Interviewer: The target is the Tir chaperone protein CesT, from Variovorax.
Target sequence: MNQLQFNDICETTARALHVEPLQQDRRYSLSIDEVEVLMDFEDAEDSNALFFYIDLGDTDSHERAEVCEQLLQLNLRTHGTLRGAYAFDGGSSRAIFCGELRDGEALDGDFVAEMLRYHIDETKTAREVIGLRSSEGPGVLLASVLA
Starting design, an 88-residue minibinder: SSLSDAEALLRIFEIAKKYNFDEEKVFKAVLADPELIALLEKYSGGRSLRKGFRRIFKWLVYMPDPIEREKDPEKILDKIVRALKAMQ

The two are predicted to dock like this:
């Protein structure tokens, strides 16, 4: 996937979700019902991979071993129902869901919007248990923490 | 009587497995089943049956590992219902 194809997908996705996208360098940031999402892609000629990262919140108020255990348990419980994995970013102390969509010739912005909505809904409990509720609208720009 | 959306989508998934996710073969087989056409029309957005089918088929492609390896009918149905919710 190249930058132009990725830009078109992200702009169409944002339009389908009725949100204003923020492009910084090669990546796109979306805020969907106060849930922060970062979009990226694999810049390779024969690649059709799109990545998305859903912010699950700050974990600084929790014991790190307990957070990591919970994320591992979530990965086991949701194995095969989500297109990605729960992760912990040690640099920012944020919990993140790391998603991946392949076969870019089948991808379009309307479908990507559906997949983002699906994964935001399916990760809601994790956000509520691990971090801040999405209704509080934390203003975290994932591009600034996932560099 | 008519199929529920979940029953129809599950049948389309079984057809997709039978034809190894070959989009044209799956579409042709689905069109041959009148009970499945209603689902295609519902998800076409007022457009062609191919548009409705392609929307459904993209979802089946992006869920093949979870659904293909599930042997528990209740878990398969749960995944199908979640996909339908996302397509609303």
């Amino acid at each position: 996937m190249n930058q132009l194809q990725f830009n078109d997908i992200c702009e169409t996705t944002a339009r389908a979700l009725h949100v204003e996208p923020l492009q910084q360098d090669r990546r796109y940031s979306l805020s969907i019902d106060e849930v922060e999402v970062l979009m990226d892609f694999e810049d390779a000629e024969d690649s059709n991979a799109l990545f998305f990262y859903i912010d699950l919140g700050d974990t600084d108020s929790h014991e790190r071993a307990e957070v990591c255990e919970q994320l591992l348990q979530l990965n086991l419980r949701t194995h095969g129902t989500l297109r990605g994995a729960y992760a912990f970013d040690g640099g920012s102390s944020r919990a993140i869901f790391c998603g991946e969509l392949r076969d870019g010739e089948a991808l379009d912005g309307d479908f990507v919007a559906e997949m983002l909505r699906y994964h935001i809904d399916e990760t809601k409990t994790a956000r509520e248990v691990i971090g801040l509720r999405s209704s509080e609208g934390p203003g975290v720009l994932l591009a600034s923490v996932l560099a | 009587s008519s199929l529920s959306d979940a029953e129809a989508l599950l049948r389309i998934f079984e057809i997709a497995k039978k034809y190894n996710f070959d989009e044209e073969k799956v579409f042709k087989a689905v069109l041959a089943d009148p009970e499945l056409i209603a689902l295609l029309e519902k998800y076409s957005g007022g457009r062609s049956l191919r548009k409705g089918f392609r929307r459904i088929f993209k979802w089946l492609v992006y869920m093949p590992d979870p659904i293909e390896r599930e042997k528990d009918p209740e878990k398969i149905l749960d995944k199908i219902v979640r996909a339908l919710k996302a397509m609303q």
Every structure and outcome discussed here comes from a computer model; the effects are likely, but no experiment has confirmed them.

Interviewer: Take the starting design as the first template. A candidate changes arginine 55 to histidine and tyrosine 62 to lysine on helix 4, plus arginine 82 to glycine and alanine 86 to isoleucine on helix 5. What is the binding consequence?

Designer: Decline, by prediction, so the template stays. In the template, the binder's Arg55 and Arg82 form salt bridges with the target's Glu114 and Glu122. Tyr62 lies against Arg102 and Phe111 and hydrogen-bonds to the target's backbone, while Ala86 rests on Tyr118. The model finds no reliable pose for the candidate. Losing two positive charges that face acids probably hurts, but four mutations together can't be ranked.

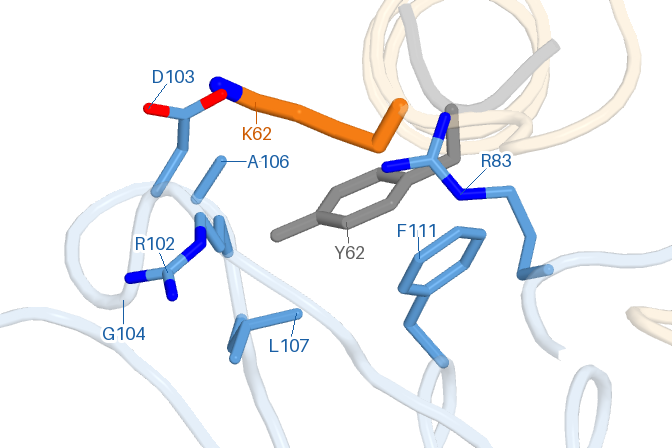
Tyrosine 62 to lysine, laid onto the template's pose, with target residues Arg83, Arg102, Asp103, Gly104, Ala106, Leu107 and Phe111; the old side chain is gray, the new one orange and the target blue. Dashes in these pictures mark polar contacts in a single prediction; a bond that most other predictions lack is treated as absent in the text.

Interviewer: Next, two loop mutations: methionine 63 to asparagine and proline 66 to tyrosine. Is this a stronger or a weaker candidate?

Designer: Weaker, the model predicts, and the template is unchanged. Met63 has only slight contact with the target's Arg83 and Tyr118, and Pro66 has no lasting contact at all. The candidate's own pose is unreliable. Asparagine is more polar than methionine and perhaps suits Tyr118 less well, but the contacts explain little here.

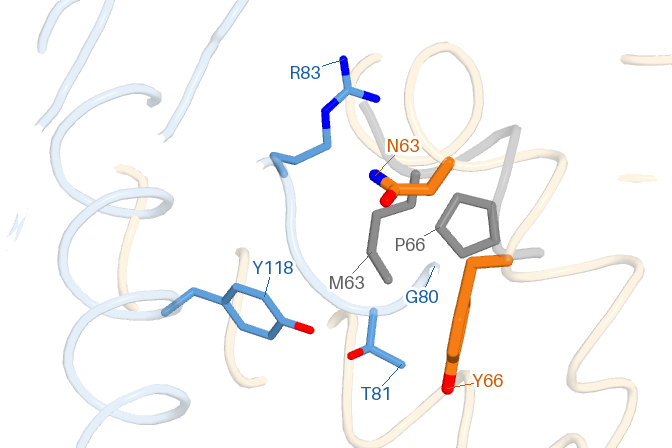
Methionine 63 to asparagine and proline 66 to tyrosine, laid onto the template's pose, near target residues Gly80, Thr81, Arg83 and Tyr118.

Interviewer: Suppose someone swapped in arginine 55 to tryptophan and tryptophan 59 to alanine on helix 4, proline 66 to isoleucine in the loop, and arginine 82 to isoleucine on helix 5. Would that be an upgrade?

Designer: No, a predicted downgrade; the template holds. Trp59 covers the target's Phe111, Glu114, Met115 and Tyr118, and also hydrogen-bonds to Glu114. Alanine is far too small to replace that surface. Both arginines lose their salt bridges as well, while Pro66 had no steady contact to lose. No dependable pose emerges, and the blame can't be divided among the four.

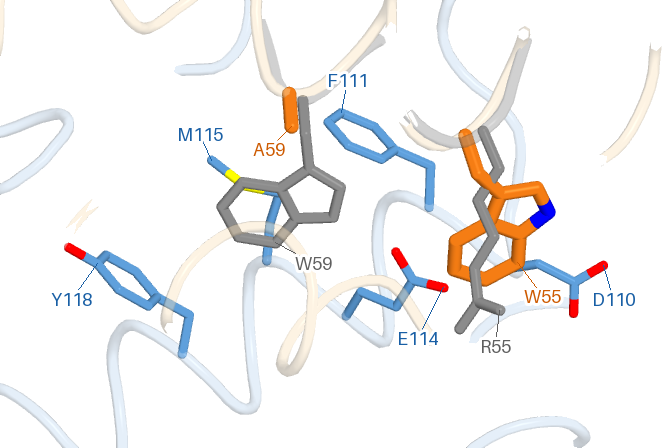
Tryptophan 59 to alanine and arginine 55 to tryptophan, laid onto the template's pose, with target residues Asp110, Phe111, Glu114, Met115 and Tyr118.

Interviewer: This candidate carries leucine 39 to phenylalanine on helix 3, arginine 50 to glutamate and leucine 60 to alanine on helix 4, and arginine 69 to lysine in the loop. The consequence?

Designer: Decline, as predicted, and the template remains. None of these four residues has a steady contact with the target, so the interface doesn't explain the result. The candidate's pose is also uncertain. One possibility is that leucine 60 to alanine weakens the binder's own packing, but that is only a guess.

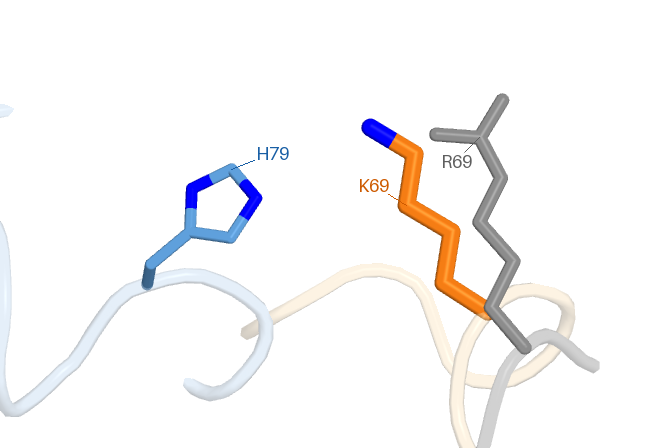
Arginine 69 to lysine, laid onto the template's pose, near target residue His79.

Interviewer: Now aspartate 65 to proline and glutamate 68 to aspartate in the loop, with lysine 79 to isoleucine and isoleucine 80 to leucine on helix 5. Stronger or weaker?

Designer: Stronger, it seems from the prediction, and this candidate becomes the new template. Lys79 only grazes the target's Thr81, whereas Ile79 settles firmly against it. Pro65 gains a faint touch on Gly80; positions 68 and 80 stay clear of the target. The greasier side chain at 79 may help, though the four mutations were never separated.

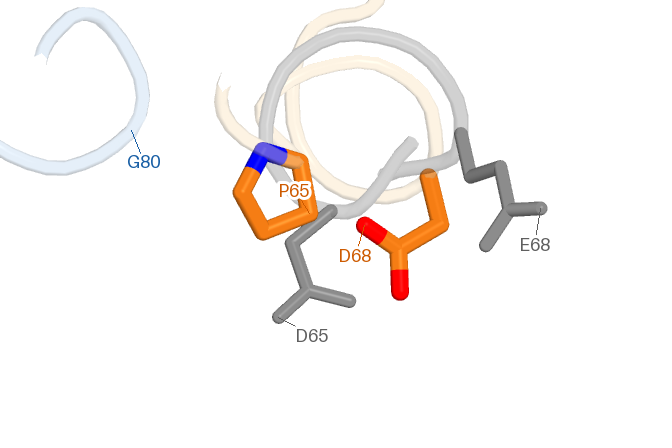
Aspartate 65 to proline and glutamate 68 to aspartate, with target residue Gly80.

Interviewer: On that new template, suppose someone swapped in glycine 52 to valine and tryptophan 59 to methionine on helix 4, proline 64 to glycine in the loop, and isoleucine 79 to lysine on helix 5. An upgrade?

Designer: No, a downgrade by prediction, so the template stands. Trp59 still spans Phe111, Glu114, Met115 and Tyr118, Pro64 rests on Gly80, Thr81 and Leu82, and Ile79 sits on Thr81. Gly52 doesn't reach the target. Methionine has no aromatic ring and can't replace tryptophan's hydrogen bond to Glu114, which may matter, but the pose is unreliable and the mutations came together.

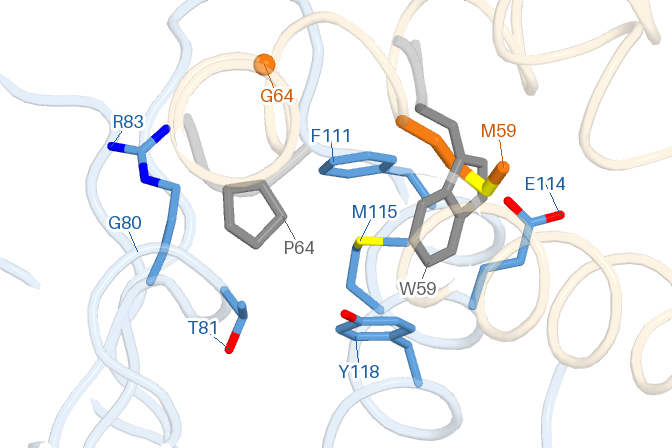
Tryptophan 59 to methionine and proline 64 to glycine, with target residues Gly80, Thr81, Arg83, Phe111, Glu114, Met115 and Tyr118.

Interviewer: A single mutation this time: arginine 55 to aspartate, on helix 4. The consequence?

Designer: Decline, and a large one in the prediction. The template keeps Arg55, which lies against the target's Glu114 and forms a salt bridge with it. Aspartate would likely set one negative charge against another. The model offers no trustworthy pose, but with only one mutation, the predicted loss belongs to this position.

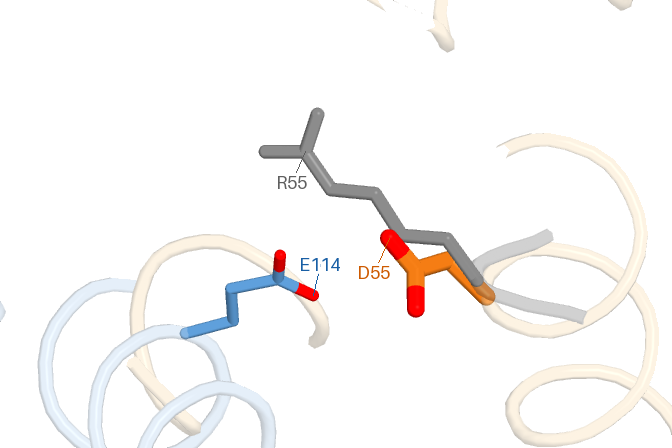
Arginine 55 to aspartate, laid onto the template's pose, facing target residue Glu114.

Interviewer: Another single mutation on helix 4: tyrosine 62 to serine. Stronger or weaker?

Designer: Weaker, according to the model; the template keeps its tyrosine. Tyr62 lies along the target's Asp103, Ala106, Leu107 and Phe111, and its side chain hydrogen-bonds to the backbone of Asp103. Ser62 still touches Phe111, and the binder's backbone there still hydrogen-bonds to Arg83. The rest is gone, probably because serine is too small to cover the same surface.

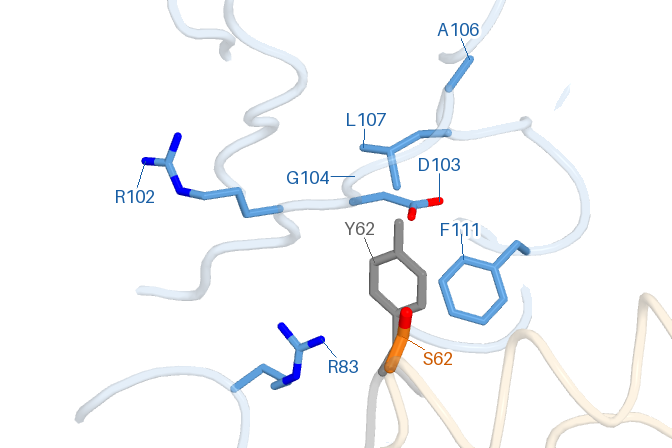
Tyrosine 62 to serine, with target residues Arg83, Arg102, Asp103, Gly104, Ala106, Leu107 and Phe111.

Interviewer: Suppose someone swapped in alanine 83 to isoleucine, alone, on helix 5. Would that be an upgrade?

Designer: Yes, a predicted upgrade, and it gives the new template. Ala83 scarcely meets the target's Tyr118; Ile83 packs against it. Met63 also gains contacts with Arg83 and Tyr118, while Pro64 loses its contacts with Thr81 and Leu82. The larger hydrophobic side chain likely suits the tyrosine's ring better, and that appears to outweigh the loss.

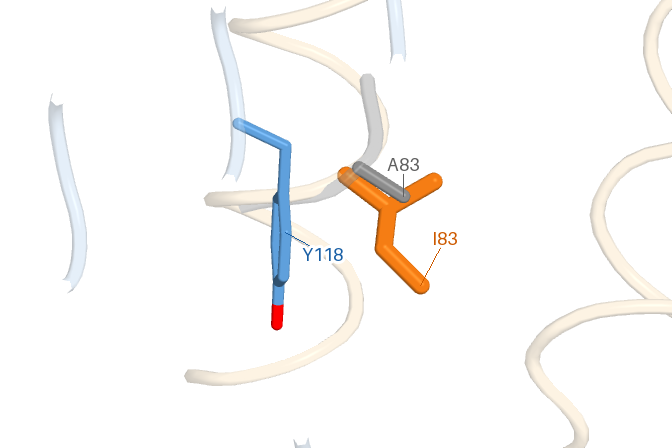
Alanine 83 to isoleucine, with target residue Tyr118.

Interviewer: The next candidate has tyrosine 62 to histidine on helix 4, arginine 69 to phenylalanine in the loop, and lysine 85 to leucine and alanine 86 to glutamate on helix 5. In one word?

Designer: Decline, predicted to be large, and the template is kept. Tyr62 packs on Arg83, Leu101, Arg102, Asp103 and Phe111, and hydrogen-bonds to the backbone of Arg102. Arg69 hydrogen-bonds to the backbone of Gly80, Lys85 pairs with Asp121, and Ala86 rests on Tyr118. Leucine can't keep a salt bridge, a plausible part of the loss. With no reliable pose, the shares stay unknown.

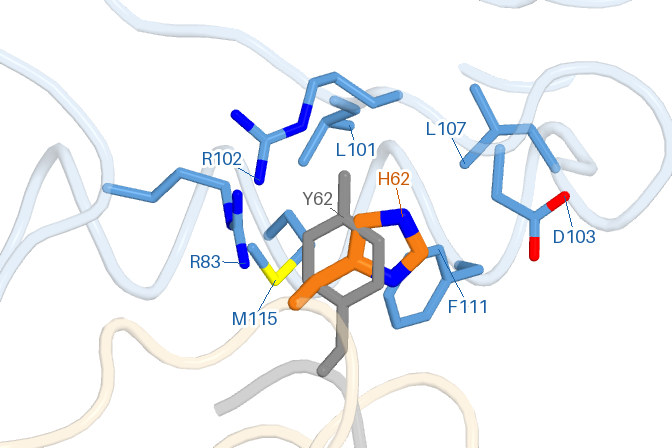
Tyrosine 62 to histidine, with target residues Arg83, Leu101, Arg102, Asp103, Leu107, Phe111 and Met115.

Interviewer: Lysine 58 to glutamate, on its own, on helix 4. Stronger or weaker?

Designer: Much weaker, the model predicts, so the template keeps Lys58. That lysine forms a salt bridge with the target's Asp108, hydrogen-bonds to the backbone of Ala106, and packs on Ala106 and Phe111. Glutamate reverses the charge and would probably be repelled by Asp108. No dependable pose comes out.

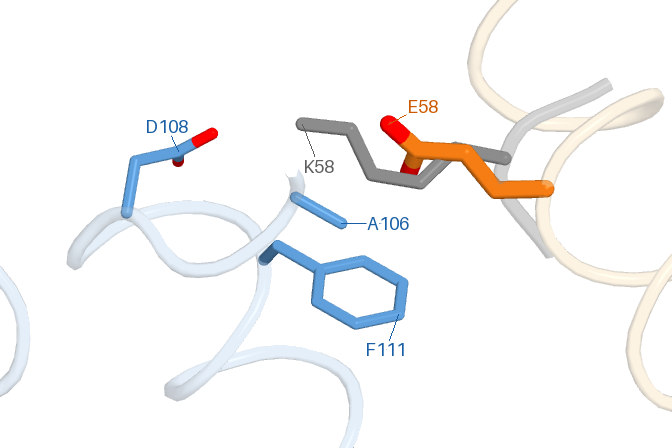
Lysine 58 to glutamate, laid onto the template's pose, with target residues Ala106, Asp108 and Phe111.

Interviewer: Suppose someone swapped in lysine 58 to phenylalanine, together with arginine 69 to phenylalanine in the loop. An upgrade?

Designer: No, a steep downgrade by prediction; the template stays. Phenylalanine is hydrophobic enough to sit near Phe111, but it has no charge for Asp108. Arg69's hydrogen bond to the backbone of Gly80 is also at stake. Losing both polar partners may explain the drop, though the pose is unreliable and neither mutation is isolated.

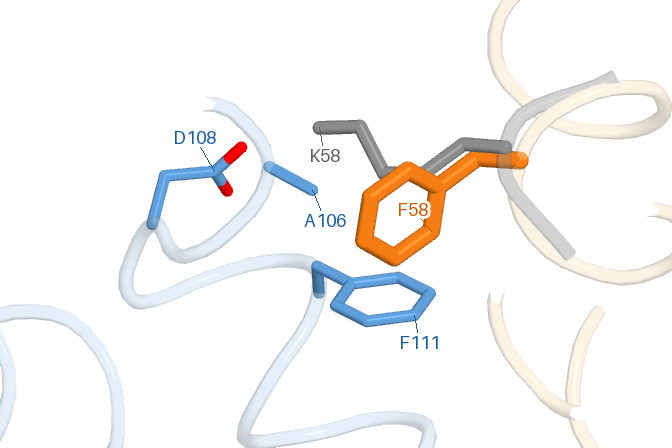
Lysine 58 to phenylalanine, laid onto the template's pose, with target residues Ala106, Asp108 and Phe111.

Interviewer: Glutamate 14 to leucine on helix 1 and isoleucine 56 to leucine on helix 4. The consequence?

Designer: Improvement, in the prediction, and the pair enters the template. Neither position has a steady contact with the target before or after, so the interface doesn't account for the gain. An effect on the binder's own fold is possible, but the contacts can't show it.

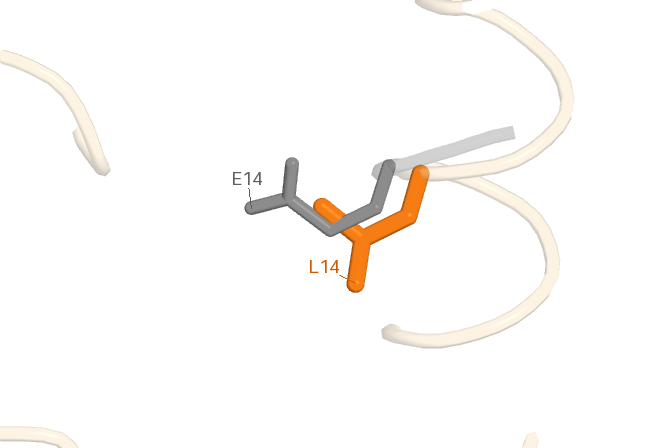
Glutamate 14 to leucine, with no target residue close enough to be drawn.

Interviewer: Then leucine 9 to phenylalanine on helix 1 and isoleucine 79 to leucine on helix 5. Stronger or weaker?

Designer: Stronger, it seems from the model, and this becomes the template. Ile79 now only brushes the target's Thr81 and Tyr118, whereas Leu79 packs on both, and Met63 gains contact with Thr81. Leucine's shape may fit this spot better. Phe9 stays away from the target, and its share of the gain is unknown.

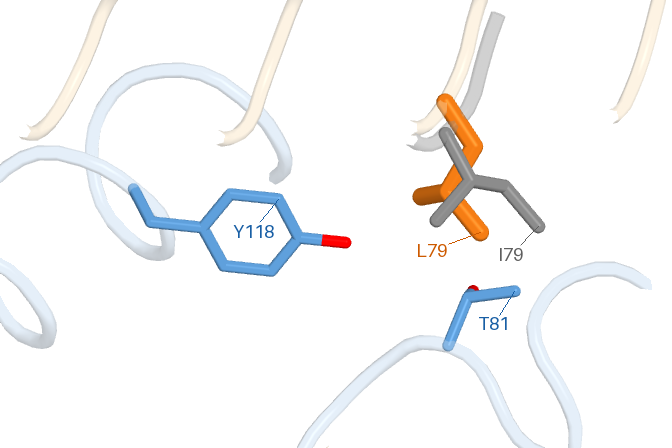
Isoleucine 79 to leucine, with target residues Thr81 and Tyr118.

Interviewer: Suppose someone swapped in lysine 58 to methionine and tyrosine 62 to histidine, both on helix 4. An upgrade?

Designer: No, a large predicted downgrade, and the template holds. Met58 keeps the contact with Phe111 and adds Ala106. His62 keeps Phe111 and the hydrogen bond to the backbone of Arg102, but loses Arg83, Leu101 and Met115. The binder also shifts: Met63 gives up its packing on Thr81, Arg83 and Met115, while Pro64 regains Thr81 and Leu82. Histidine's smaller ring may cover less of the surface, but the pair can't be separated.

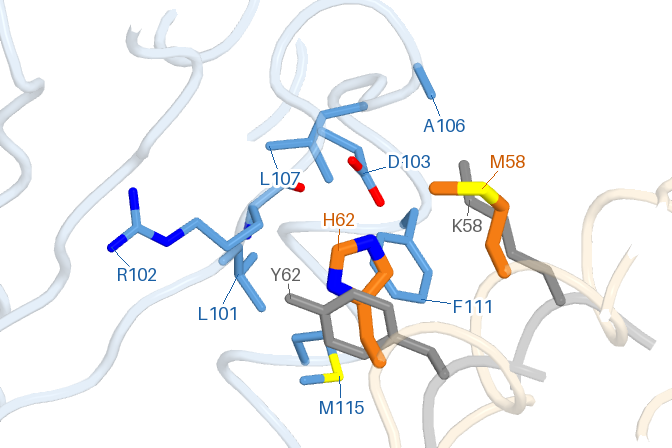
Tyrosine 62 to histidine and lysine 58 to methionine, with target residues Leu101, Arg102, Asp103, Ala106, Leu107, Phe111 and Met115.

Interviewer: Two prolines: lysine 58 to proline on helix 4 and methionine 63 to proline in the loop. In one word?

Designer: Decline, again predicted to be large; the template is unchanged. Lys58 packs on Phe111, and Met63 now reaches Thr81, Arg83, Met115 and Tyr118. Proline tends to disrupt a helix, a likely problem at position 58, and it is smaller than methionine at 63. The pose can't be trusted, and the two effects remain mixed.

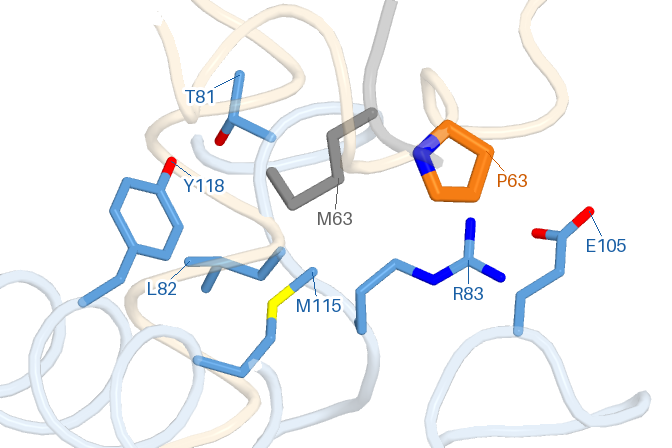
Methionine 63 to proline, laid onto the template's pose, with target residues Thr81, Leu82, Arg83, Glu105, Met115 and Tyr118.

Interviewer: Arginine 55 to histidine on helix 4, with arginine 69 to tyrosine in the loop. Stronger or weaker?

Designer: Weaker, by prediction, so the template stays. His55 packs on Phe111 and Glu114 and hydrogen-bonds to Glu114, but the salt bridge is gone. Arg69's faint touch on His79 disappears too. Elsewhere, Arg47 pairs with Asp110 and Pro66 meets Thr81, yet these gains don't rescue the candidate. Histidine's weaker positive charge is a plausible reason, though not an isolated one.

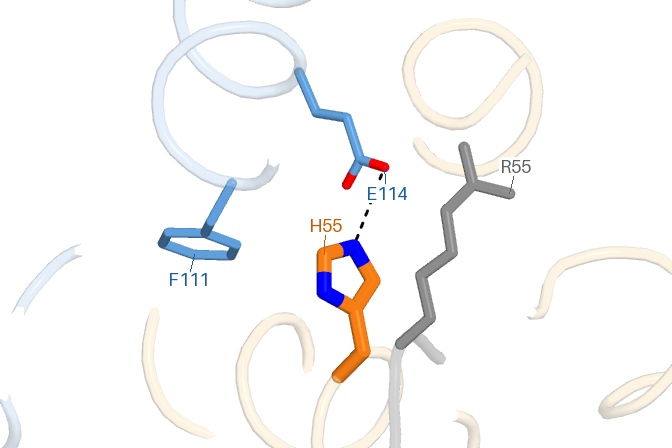
Arginine 55 to histidine, with target residues Phe111 and Glu114.

Interviewer: Suppose someone swapped in methionine 63 to serine in the loop and methionine 87 to lysine on helix 5. An upgrade?

Designer: No, a severe downgrade in the prediction; the template keeps both methionines. Met63 packs on Thr81, Arg83, Met115 and Tyr118, and Met87 lies against Glu114. Serine is small and polar, so it probably can't fill Met63's place. Lysine might be expected to suit Glu114, yet the pair fares badly and has no reliable pose.

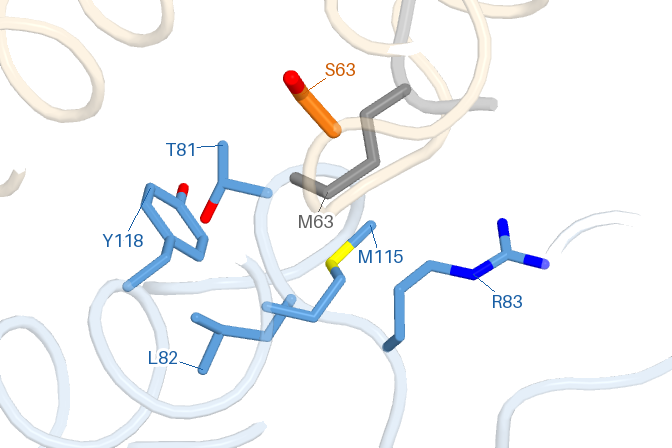
Methionine 63 to serine, laid onto the template's pose, with target residues Thr81, Leu82, Arg83, Met115 and Tyr118.

Interviewer: One candidate combines tryptophan 59 to methionine on helix 4, methionine 63 to phenylalanine and arginine 69 to alanine in the loop, and isoleucine 83 to methionine on helix 5. In one word?

Designer: Decline, with a large predicted loss, and the template remains. Met59 keeps only Met115, losing Phe111, Glu114 and Tyr118. Phe63 holds all of Met63's contacts and adds Leu82, while Met83 barely reaches Tyr118. Arg69's slight contact vanishes, and Pro66 gains Gly80. The lost aromatic surface at 59 may weigh most, but the mutations aren't separated.

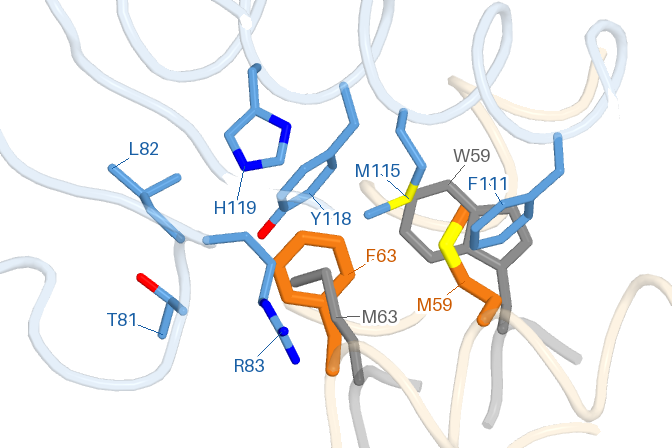
Methionine 63 to phenylalanine and tryptophan 59 to methionine, with target residues Thr81, Leu82, Arg83, Phe111, Met115, Tyr118 and His119.

Interviewer: Which design stands as the overall best?

Designer: The template that gained Phe9 and Leu79. It also carries Leu14, Leu56, Pro65, Asp68, Leu80 and Ile83, and is predicted to be far better than the starting design, with a confidently modelled interface.
Final design: SSLSDAEAFLRIFLIAKKYNFDEEKVFKAVLADPELIALLEKYSGGRSLRKGFRRLFKWLVYMPPPIDREKDPEKILDLLVRILKAMQ

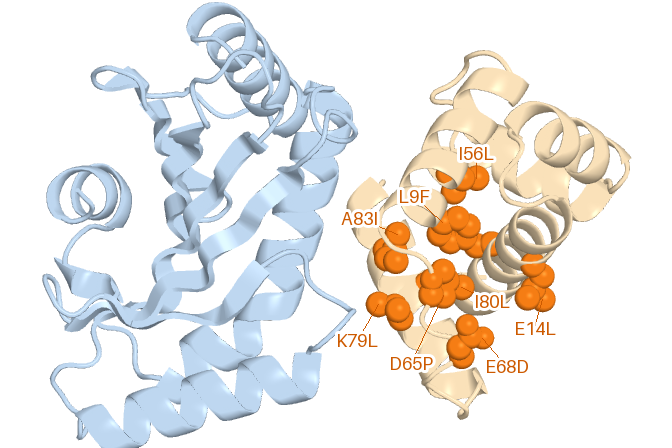
The whole final complex, with the target pale blue, the binder pale orange, and the side chains that differ from the start shown as orange spheres.

Interviewer: What does this target want from a binder?

Designer: The predictions favor a helix 4 that carries both charge and aromatic surface. At 55, arginine suits Glu114; aspartate alone is predicted to be much worse, and histidine and tryptophan appear only in losing combinations. At 58, keep lysine: glutamate alone costs a great deal, and phenylalanine, methionine and proline all sit in candidates that fall far behind. At 62, tyrosine covers Phe111 and its neighbors and hydrogen-bonds to the target's backbone. Serine alone is weaker, and no combination with lysine or histidine there succeeds.

Tryptophan at 59 spans Phe111, Glu114, Met115 and Tyr118. Alanine and methionine both appear in losing candidates, though never alone.

Around Thr81 and Tyr118, the predictions favor hydrophobic side chains: methionine at 63, leucine at 79 and isoleucine at 83. Only the isoleucine is supported by a mutation tested alone. At 82, arginine pairs with Glu122, while small Ala86 rests on Arg117 and Tyr118 and Met87 on Glu114; replacements there lose, but always in company.

So avoid acids facing Glu114 or Asp108, and small side chains where Tyr62 lies. Be wary of trimming Trp59 or Met63. And don't judge by contacts alone: Leu14 and Leu56 came with a predicted gain without touching the target.